User: The target is a thermonuclease family protein from Phenylobacterium sp.: MPSYLGKGKTFSGPVTYVGDADSLCVAVGGRAPENLVEVRVADFYGPEINAPGGRDGKATLERIVKDRHVVCTAGRRSYDRVVATCRLGGVTIGDLMRGAGVEEGGNGR

The starting binder is an antibody Fv: VH: EVQLVESGGGLVQPGGSLRLSCAASGFDLSSKKMHWVRQAPGKGLEWVAYILAAIGRTYYADSVKGRFTISADTSKNTAYLQMNSLRAEDTAVYYCARDQPLNGRSSFLYWGQGTLVTVSS VL: DIQMTQSPSSLSASVGDRVTITCRASQSIEDDLAWYQQKPGKAPKLLIYSASNLYSGVPSRFSGSRSGTDFTLTISSLQPEDFATYYCQQSKDTPLTFGQGTKVEIK

Predicted starting complex, target first:
């Protein structure tokens, strides 16, 4: 993950991987795997992959965003992950997931 | 139930090699950051390396860089630590741990039981 | 690299005592700090995440706080099962680093 990404920084690129209903990777400029940004989607509290509904939520997020270009604003980060609000065509991923009928069930994280 | 089981520890001479395994169950290893953390006898915890297998990302502590390789076989749901050019200071209990983000921040919620590596003549 | 300076290295206390353990980060890590308990022969166990959040199932006598780069783990009334070694850990940047540990012993 690029070291310059922190709170308030904007980044964009294709979604190359979806981990679960609120986790994904965005490829920014540069070379893989250093250009990959692991994102926790800030505005959606999806179930964990191994909890009830988790695999359906992952599959739904994949259908919506995989290989699509998103624009994200970074919030707080840990060593290899940022919490970010990401938009596809101006609509947040959280609104897209809710519009697709995915129930929120995580710990608000 | 999330479970991590390390194996492959033992006695090895300096300069030797050893491969540790961390067999995971209850979750898909490829989607989680898996870490190795070691503890020399009577000493504190030292972070060693991590892998996120789904995107091929690895990172190493300077003390092991160039000598150790972290990897995963997602078909076996198992992470590995290949340790080469072993030194006496590599003697430790080796734990695997799974990073579980809580409130968007890292925490090692799940740990294995550890496997002992002794590097001695 | 971010250094975590933990103090004290050991302490002796009686059941019922209030115990405090501190960690200082060498630079800002925001709330990217966790506290772990480790008993002999066992893996570490998560107590506190995000500096101050009590993990589910951990007794409420444990608490964590932050003031700038100074972090404190408090046990409000020490119980027999709390005699263990405690570690702080930062996860802001690689390499991830632990404090050197605090051994809490029976007085």
């Amino acid at each position: 993950m690029p070291s310059y990404l922190g709170k308030g920084k904007t980044f964009s690129g294709p979604v190359t991987y979806v981990g679960d209903a609120d986790s994904l990777c965005v490829a920014v400029g540069g070379r893989a795997p250093e250009n990959l940004v692991e994102v926790r989607v800030a505005d959606f509290y999806g179930p964990e992959i191994n909890a009830p509904g988790g695999r359906d939520g992952k599959a739904t997020l994949e259908r919506i965003v995989k290989d699509r270009h998103v624009v994200c604003t970074a919030g707080r980060r840990s060593y290899d992950r940022v919490v970010a609000t990401c938009r596809l065509g101006g609509v947040t991923i959280g609104d897209l997931m809710r519009g697709a009928g995915v129930e929120e069930g995580g710990n608000g994280r | 139930e999330v479970q991590l089981v390390e194996s492959g520890g033992g006695l090895v001479q300096p300069g030797g090699s050893l491969r540790l395994s961390c067999a995971a169950s209850g979750f898909d290893l490829s989607s989680k950051k898996m870490h190795w953390v070691r503890q020399a006898p009577g000493k504190g915890l030292e972070w060693v390396a991590y892998i996120l297998a789904a995107i091929g990302r690895t990172y190493y502590a300077d003390s092991v860089k160039g000598r150790f390789t972290i990897s995963a076989d997602t078909s076996k749901n198992t992470a590995y630590l290949q340790m080469n050019s072993l030194r006496a200071e590599d003697t430790a209990v080796y734990y695997c741990a799974r990073d579980q983000p809580l409130n968007g921040r890292s925490s090692f919620l799940y740990w294995g039981q550890g496997t002992l590596v002794t590097v001695s003549s | 690299d971010i250094q975590m300076t933990q103090s004290p290295s050991s302490l002796s206390a009686s059941v019922g005592d209030r115990v405090t353990i501190t960690c200082r980060a060498s630079q800002s890590i925001e709330d990217d700090l966790a506290w772990y308990q480790q008993k002999p022969g066992k893996a570490p166990k998560l107590l506190i995440y995000s500096a101050s959040n009590l993990y589910s199932g951990v007794p409420s006598r444990f608490s964590g706080s932050r003031s700038g780069t100074d972090f404190t783990l408090t046990i409000s009334s020490l119980q027999p099962e709390d005699f263990a070694t405690y570690y702080c850990q930062q996860s802001k940047d690689t390499p991830l680093t632990f404090g050197q540990g605090t051994k809490v012993e029976i007085k």

Where do they meet?

Reply: Numbering is sequential along each chain; binder residues carry VH or VL, and the rest are the target's. The site centres on loop residue Y79, surrounded by both antibody chains. VH also meets acidic D80, E38 and E48, basic R76 and R81, and a hydrophobic patch of Y17, C25 and L36. All structures and outcomes here are computed, not measured.

User: What do VH H35→K and VL T94→I do together?

Reply: Predicted affinity is lower than for the start, which remains the reference, the best design so far. Both positions still touch Y79, but lysine keeps only the histidine's hydrogen bond and loses its packing. The VH R57 salt bridge to D80 also goes. Neither substitution can be blamed alone.

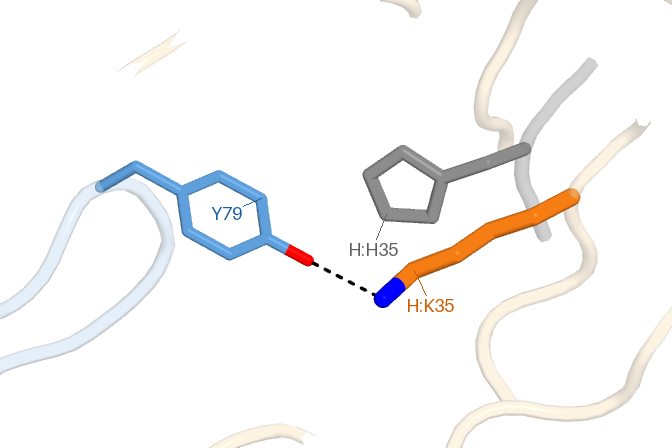
VH H35→K beside Y79, with the old side chain gray, the new one orange and target residues blue. These views use one predicted model apiece and draw its polar contacts as dashes; only those that persist from model to model count as bonds in the text.

User: And VH G56→S with VH N103→L?

Reply: This candidate is predicted to bind far worse. In the reference, the glycine grazes P33 and the asparagine's backbone hydrogen-bonds to R76. The new complex cannot be modelled reliably, so contacts cannot explain the drop.

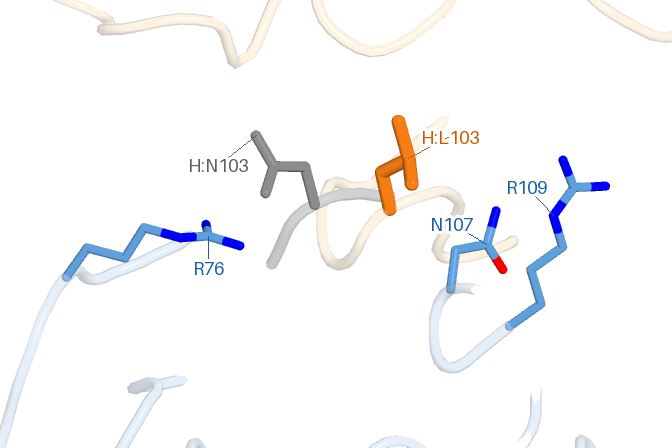
VH N103→L with target R76, N107 and R109.

User: What about VH S106→H with VL L96→M?

Reply: The pair underperforms in silico. Both positions still rest against Y79, and histidine also reaches R81. Backbone hydrogen bonds shift, though: R76 pairs with VH G104 instead of VH N103, and VL S91 trades Y79 for S78. The new side chains may disturb the fit around Y79.

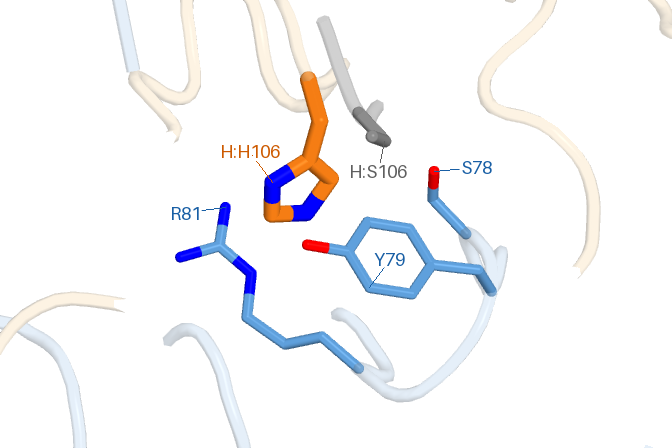
VH S106→H with target S78, Y79 and R81.

User: How does VL K92→Q fare?

Reply: Predicted affinity is far higher, and this becomes the reference. This CDR-L3 position keeps its backbone hydrogen bond with Y79 and adds one to R77. VH R105 and VH S106 gain hydrogen bonds to R77 and S78 respectively, and VL D31 forms a salt bridge with R76. Removing a positive charge plausibly lets the loops settle against these arginines.

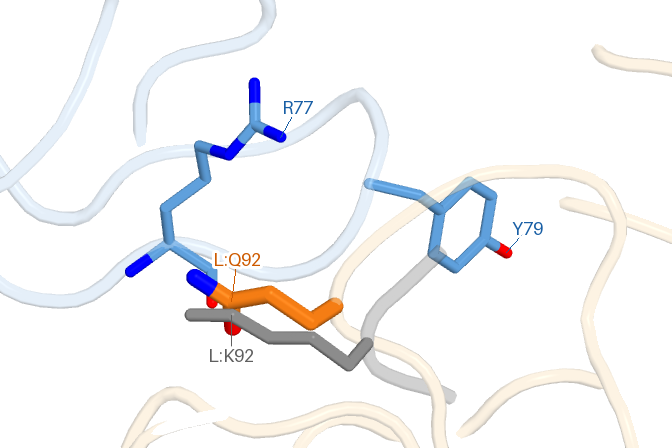
VL K92→Q with target R77 and Y79.

User: What does VH P101→F do?

Reply: It is predicted to be harmless, with no clear gain, so proline stays. In CDR-H3, proline lies against R81, while phenylalanine also reaches R40 and V83. VH R105 loses its packing against R76, which may offset the wider contact.

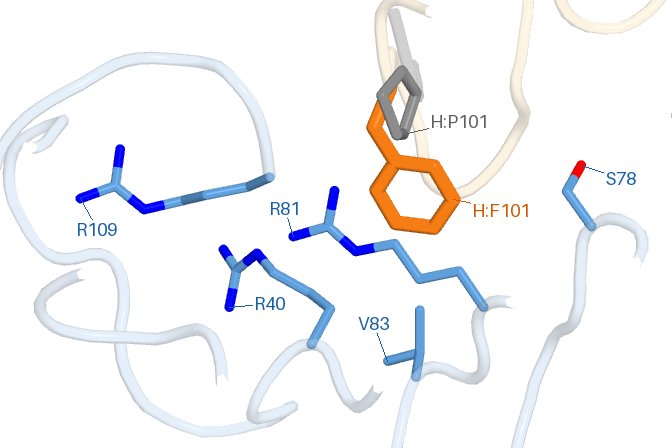
VH P101→F with target R40, S78, R81, V83 and R109.

User: And VH D99→E?

Reply: This candidate is predicted to bind worse. Glutamate keeps this CDR-H3 position's hydrogen bond to Y79 and adds packing there, but VH H35 loses its packing against Y79, as do VH K33 and VH Y50 against D80. The extra methylene may displace its neighbours.

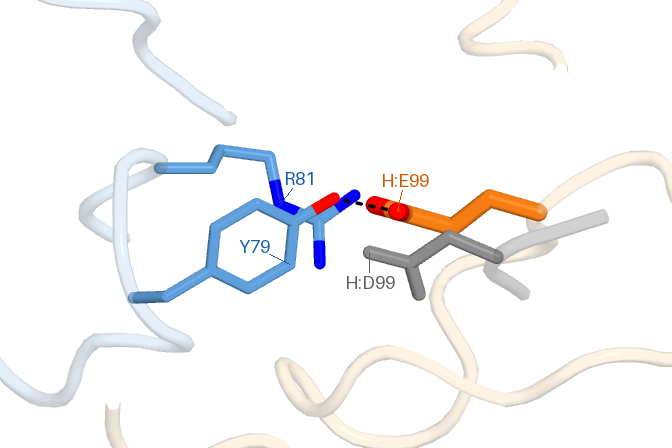
VH D99→E with target Y79 and R81.

User: What about VL D31→N?

Reply: It is predicted to be harmful. The CDR-L1 aspartate forms a salt bridge with R76, whereas asparagine finds no lasting partner, and hydrogen bonds from VH S106 and VL D32 to S78 disappear. The side chains are similar in size, so charge probably matters here.

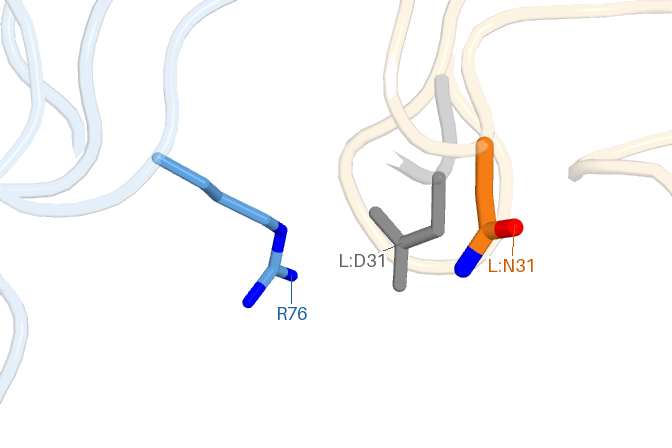
VL D31→N with target R76.

User: How does VH R57→I compare?

Reply: Predicted affinity is lower. From CDR-H2, arginine hydrogen-bonds to the backbones of P33 and L36, leans on L36 and forms a salt bridge with D80. Isoleucine's side chain cannot make those polar bonds and holds no stable contact. VH Y50 also lets go of D80.

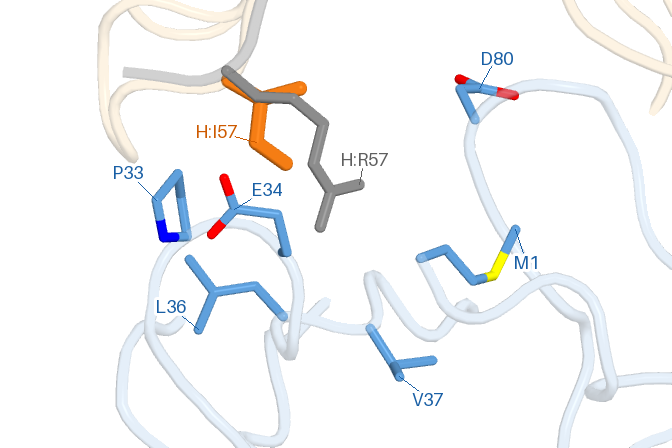
VH R57→I with target P33, L36, D80 and nearby residues.

User: And VH R57→E?

Reply: It is predicted to bind far worse. No trustworthy pose emerges, so the reason is an inference: an acid replacing the partner of D80 would forfeit the salt bridge and could repel that aspartate.

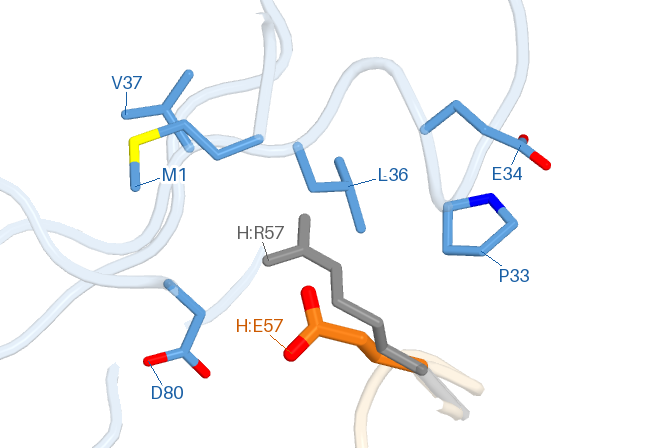
VH R57→E with target P33, L36, D80 and nearby residues.

User: What does VL T94→L do?

Reply: It outperforms the reference in silico and is carried forward. Both residues pack against Y79 from CDR-L3, but the larger, nonpolar leucine may suit the ring better. Elsewhere, packing is gained at P33 and lost at D80, so the contacts give no clear explanation. Isoleucine here came paired with VH H35→K, so its own effect is unknown.

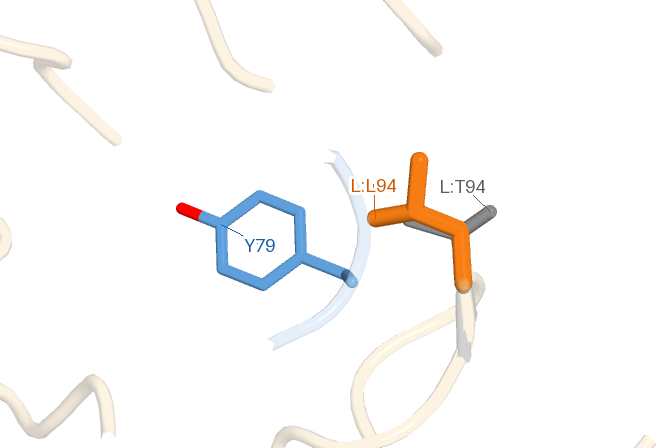
VL T94→L with target Y79.

User: What about VH S31→W with VH Y59→R?

Reply: The pair is predicted to be helpful, and both join the reference. In CDR-H1, serine only brushes Y17, while tryptophan spreads over Y17, G19, S23, L24 and E38 and hydrogen-bonds to S23. In CDR-H2, arginine turns the tyrosine's glancing contact with D80 into a salt bridge. Covering the strands, pairing the charges, or both could account for the gain.

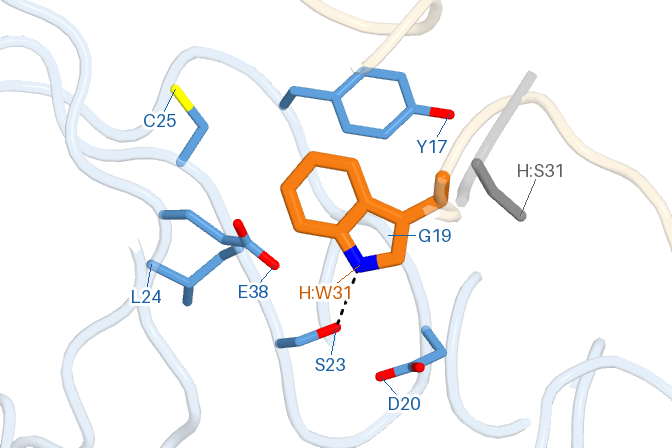
VH S31→W with target Y17, G19, S23, L24, E38 and nearby residues.

User: How does VH G56→I fare?

Reply: Predicted affinity is about the same, and glycine stays. Either residue only skims P33 from CDR-H2, so the added side chain seems to find little to grip.

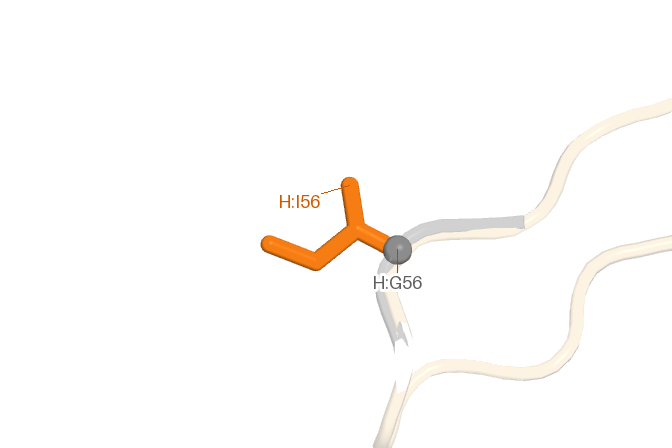
VH G56→I, with no target residue near enough to draw.

User: And VL D93→N?

Reply: It is predicted to be harmless, though the reference keeps aspartate. The salt bridge from CDR-L3 to R77 becomes a hydrogen bond, and VH R57 gains packing against L36. Unlike VL N31, this amide keeps its partner, which may be why losing the charge is tolerated.

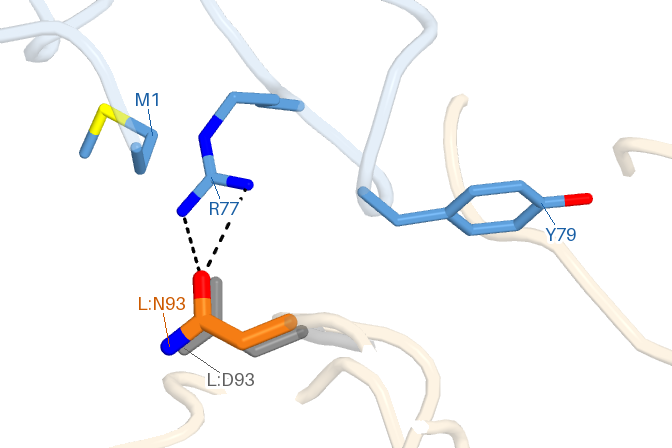
VL D93→N with target M1, R77 and Y79.

User: What does VH R57→K do?

Reply: This candidate is predicted to bind about as well, and arginine stays. Lysine preserves the D80 salt bridge and the hydrogen bond to the L36 backbone, while packing replaces the bond to P33. Alongside the isoleucine and glutamate results, this suggests that a long, positive side chain is what counts.

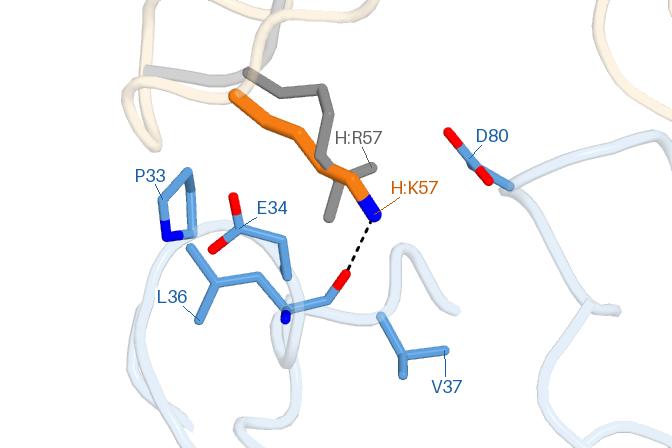
VH R57→K with target P33, L36, D80 and nearby residues.

User: What about VH W31→S with VH Y50→Q?

Reply: Together they lower predicted affinity. Serine gives up the tryptophan's broad strand contact and its hydrogen bond to S23. In CDR-H2, tyrosine packs against Y79 and D80 and hydrogen-bonds to D80, whereas glutamine only hydrogen-bonds to Y79. Losing either ring could be responsible.

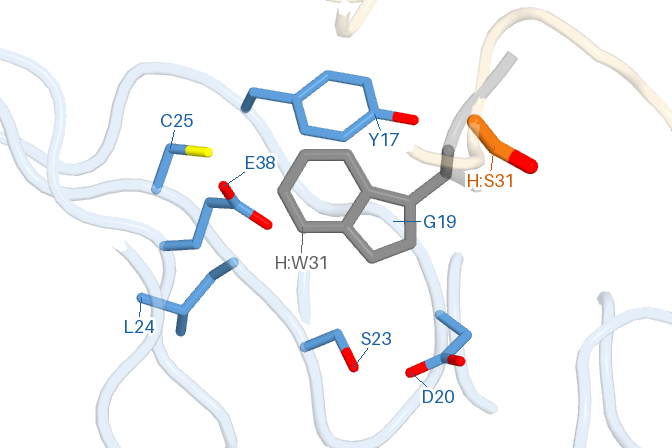
VH W31→S with target Y17, G19, S23, L24, E38 and nearby residues.

User: Which design is best overall?

Reply: The one carrying VL K92→Q, VL T94→L, VH S31→W and VH Y59→R, which is predicted to bind far better than the start: VH: EVQLVESGGGLVQPGGSLRLSCAASGFDLSWKKMHWVRQAPGKGLEWVAYILAAIGRTRYADSVKGRFTISADTSKNTAYLQMNSLRAEDTAVYYCARDQPLNGRSSFLYWGQGTLVTVSS VL: DIQMTQSPSSLSASVGDRVTITCRASQSIEDDLAWYQQKPGKAPKLLIYSASNLYSGVPSRFSGSRSGTDFTLTISSLQPEDFATYYCQQSQDLPLTFGQGTKVEIK

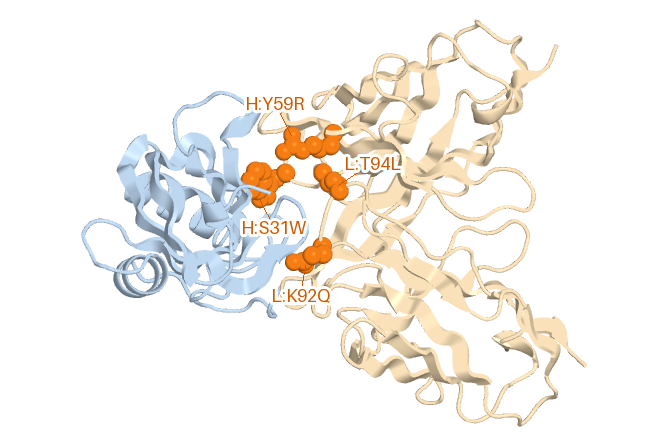
The final complex, with the target pale blue, the binder pale orange and side chains that differ from the start as orange spheres.

User: What does this target want from a binder?

Reply: The predictions favor a snug pocket for Y79, with hydrogen bonds from VH H35 and the short acid VH D99, and packing from VH Y50, VL L94 and VL L96. Near D80 they favor positive charge: arginine or lysine at VH 57. Near R76 and R77 they favor an acid at VL 31 and neutral glutamine at VL 92, while VL 93 can be an acid or an amide. A broad aromatic at VH 31 and arginine at VH 59 are supported as a pair. They argue against lengthening VH D99, neutralising VL D31, keeping lysine at VL 92, or placing isoleucine or especially glutamate at VH 57.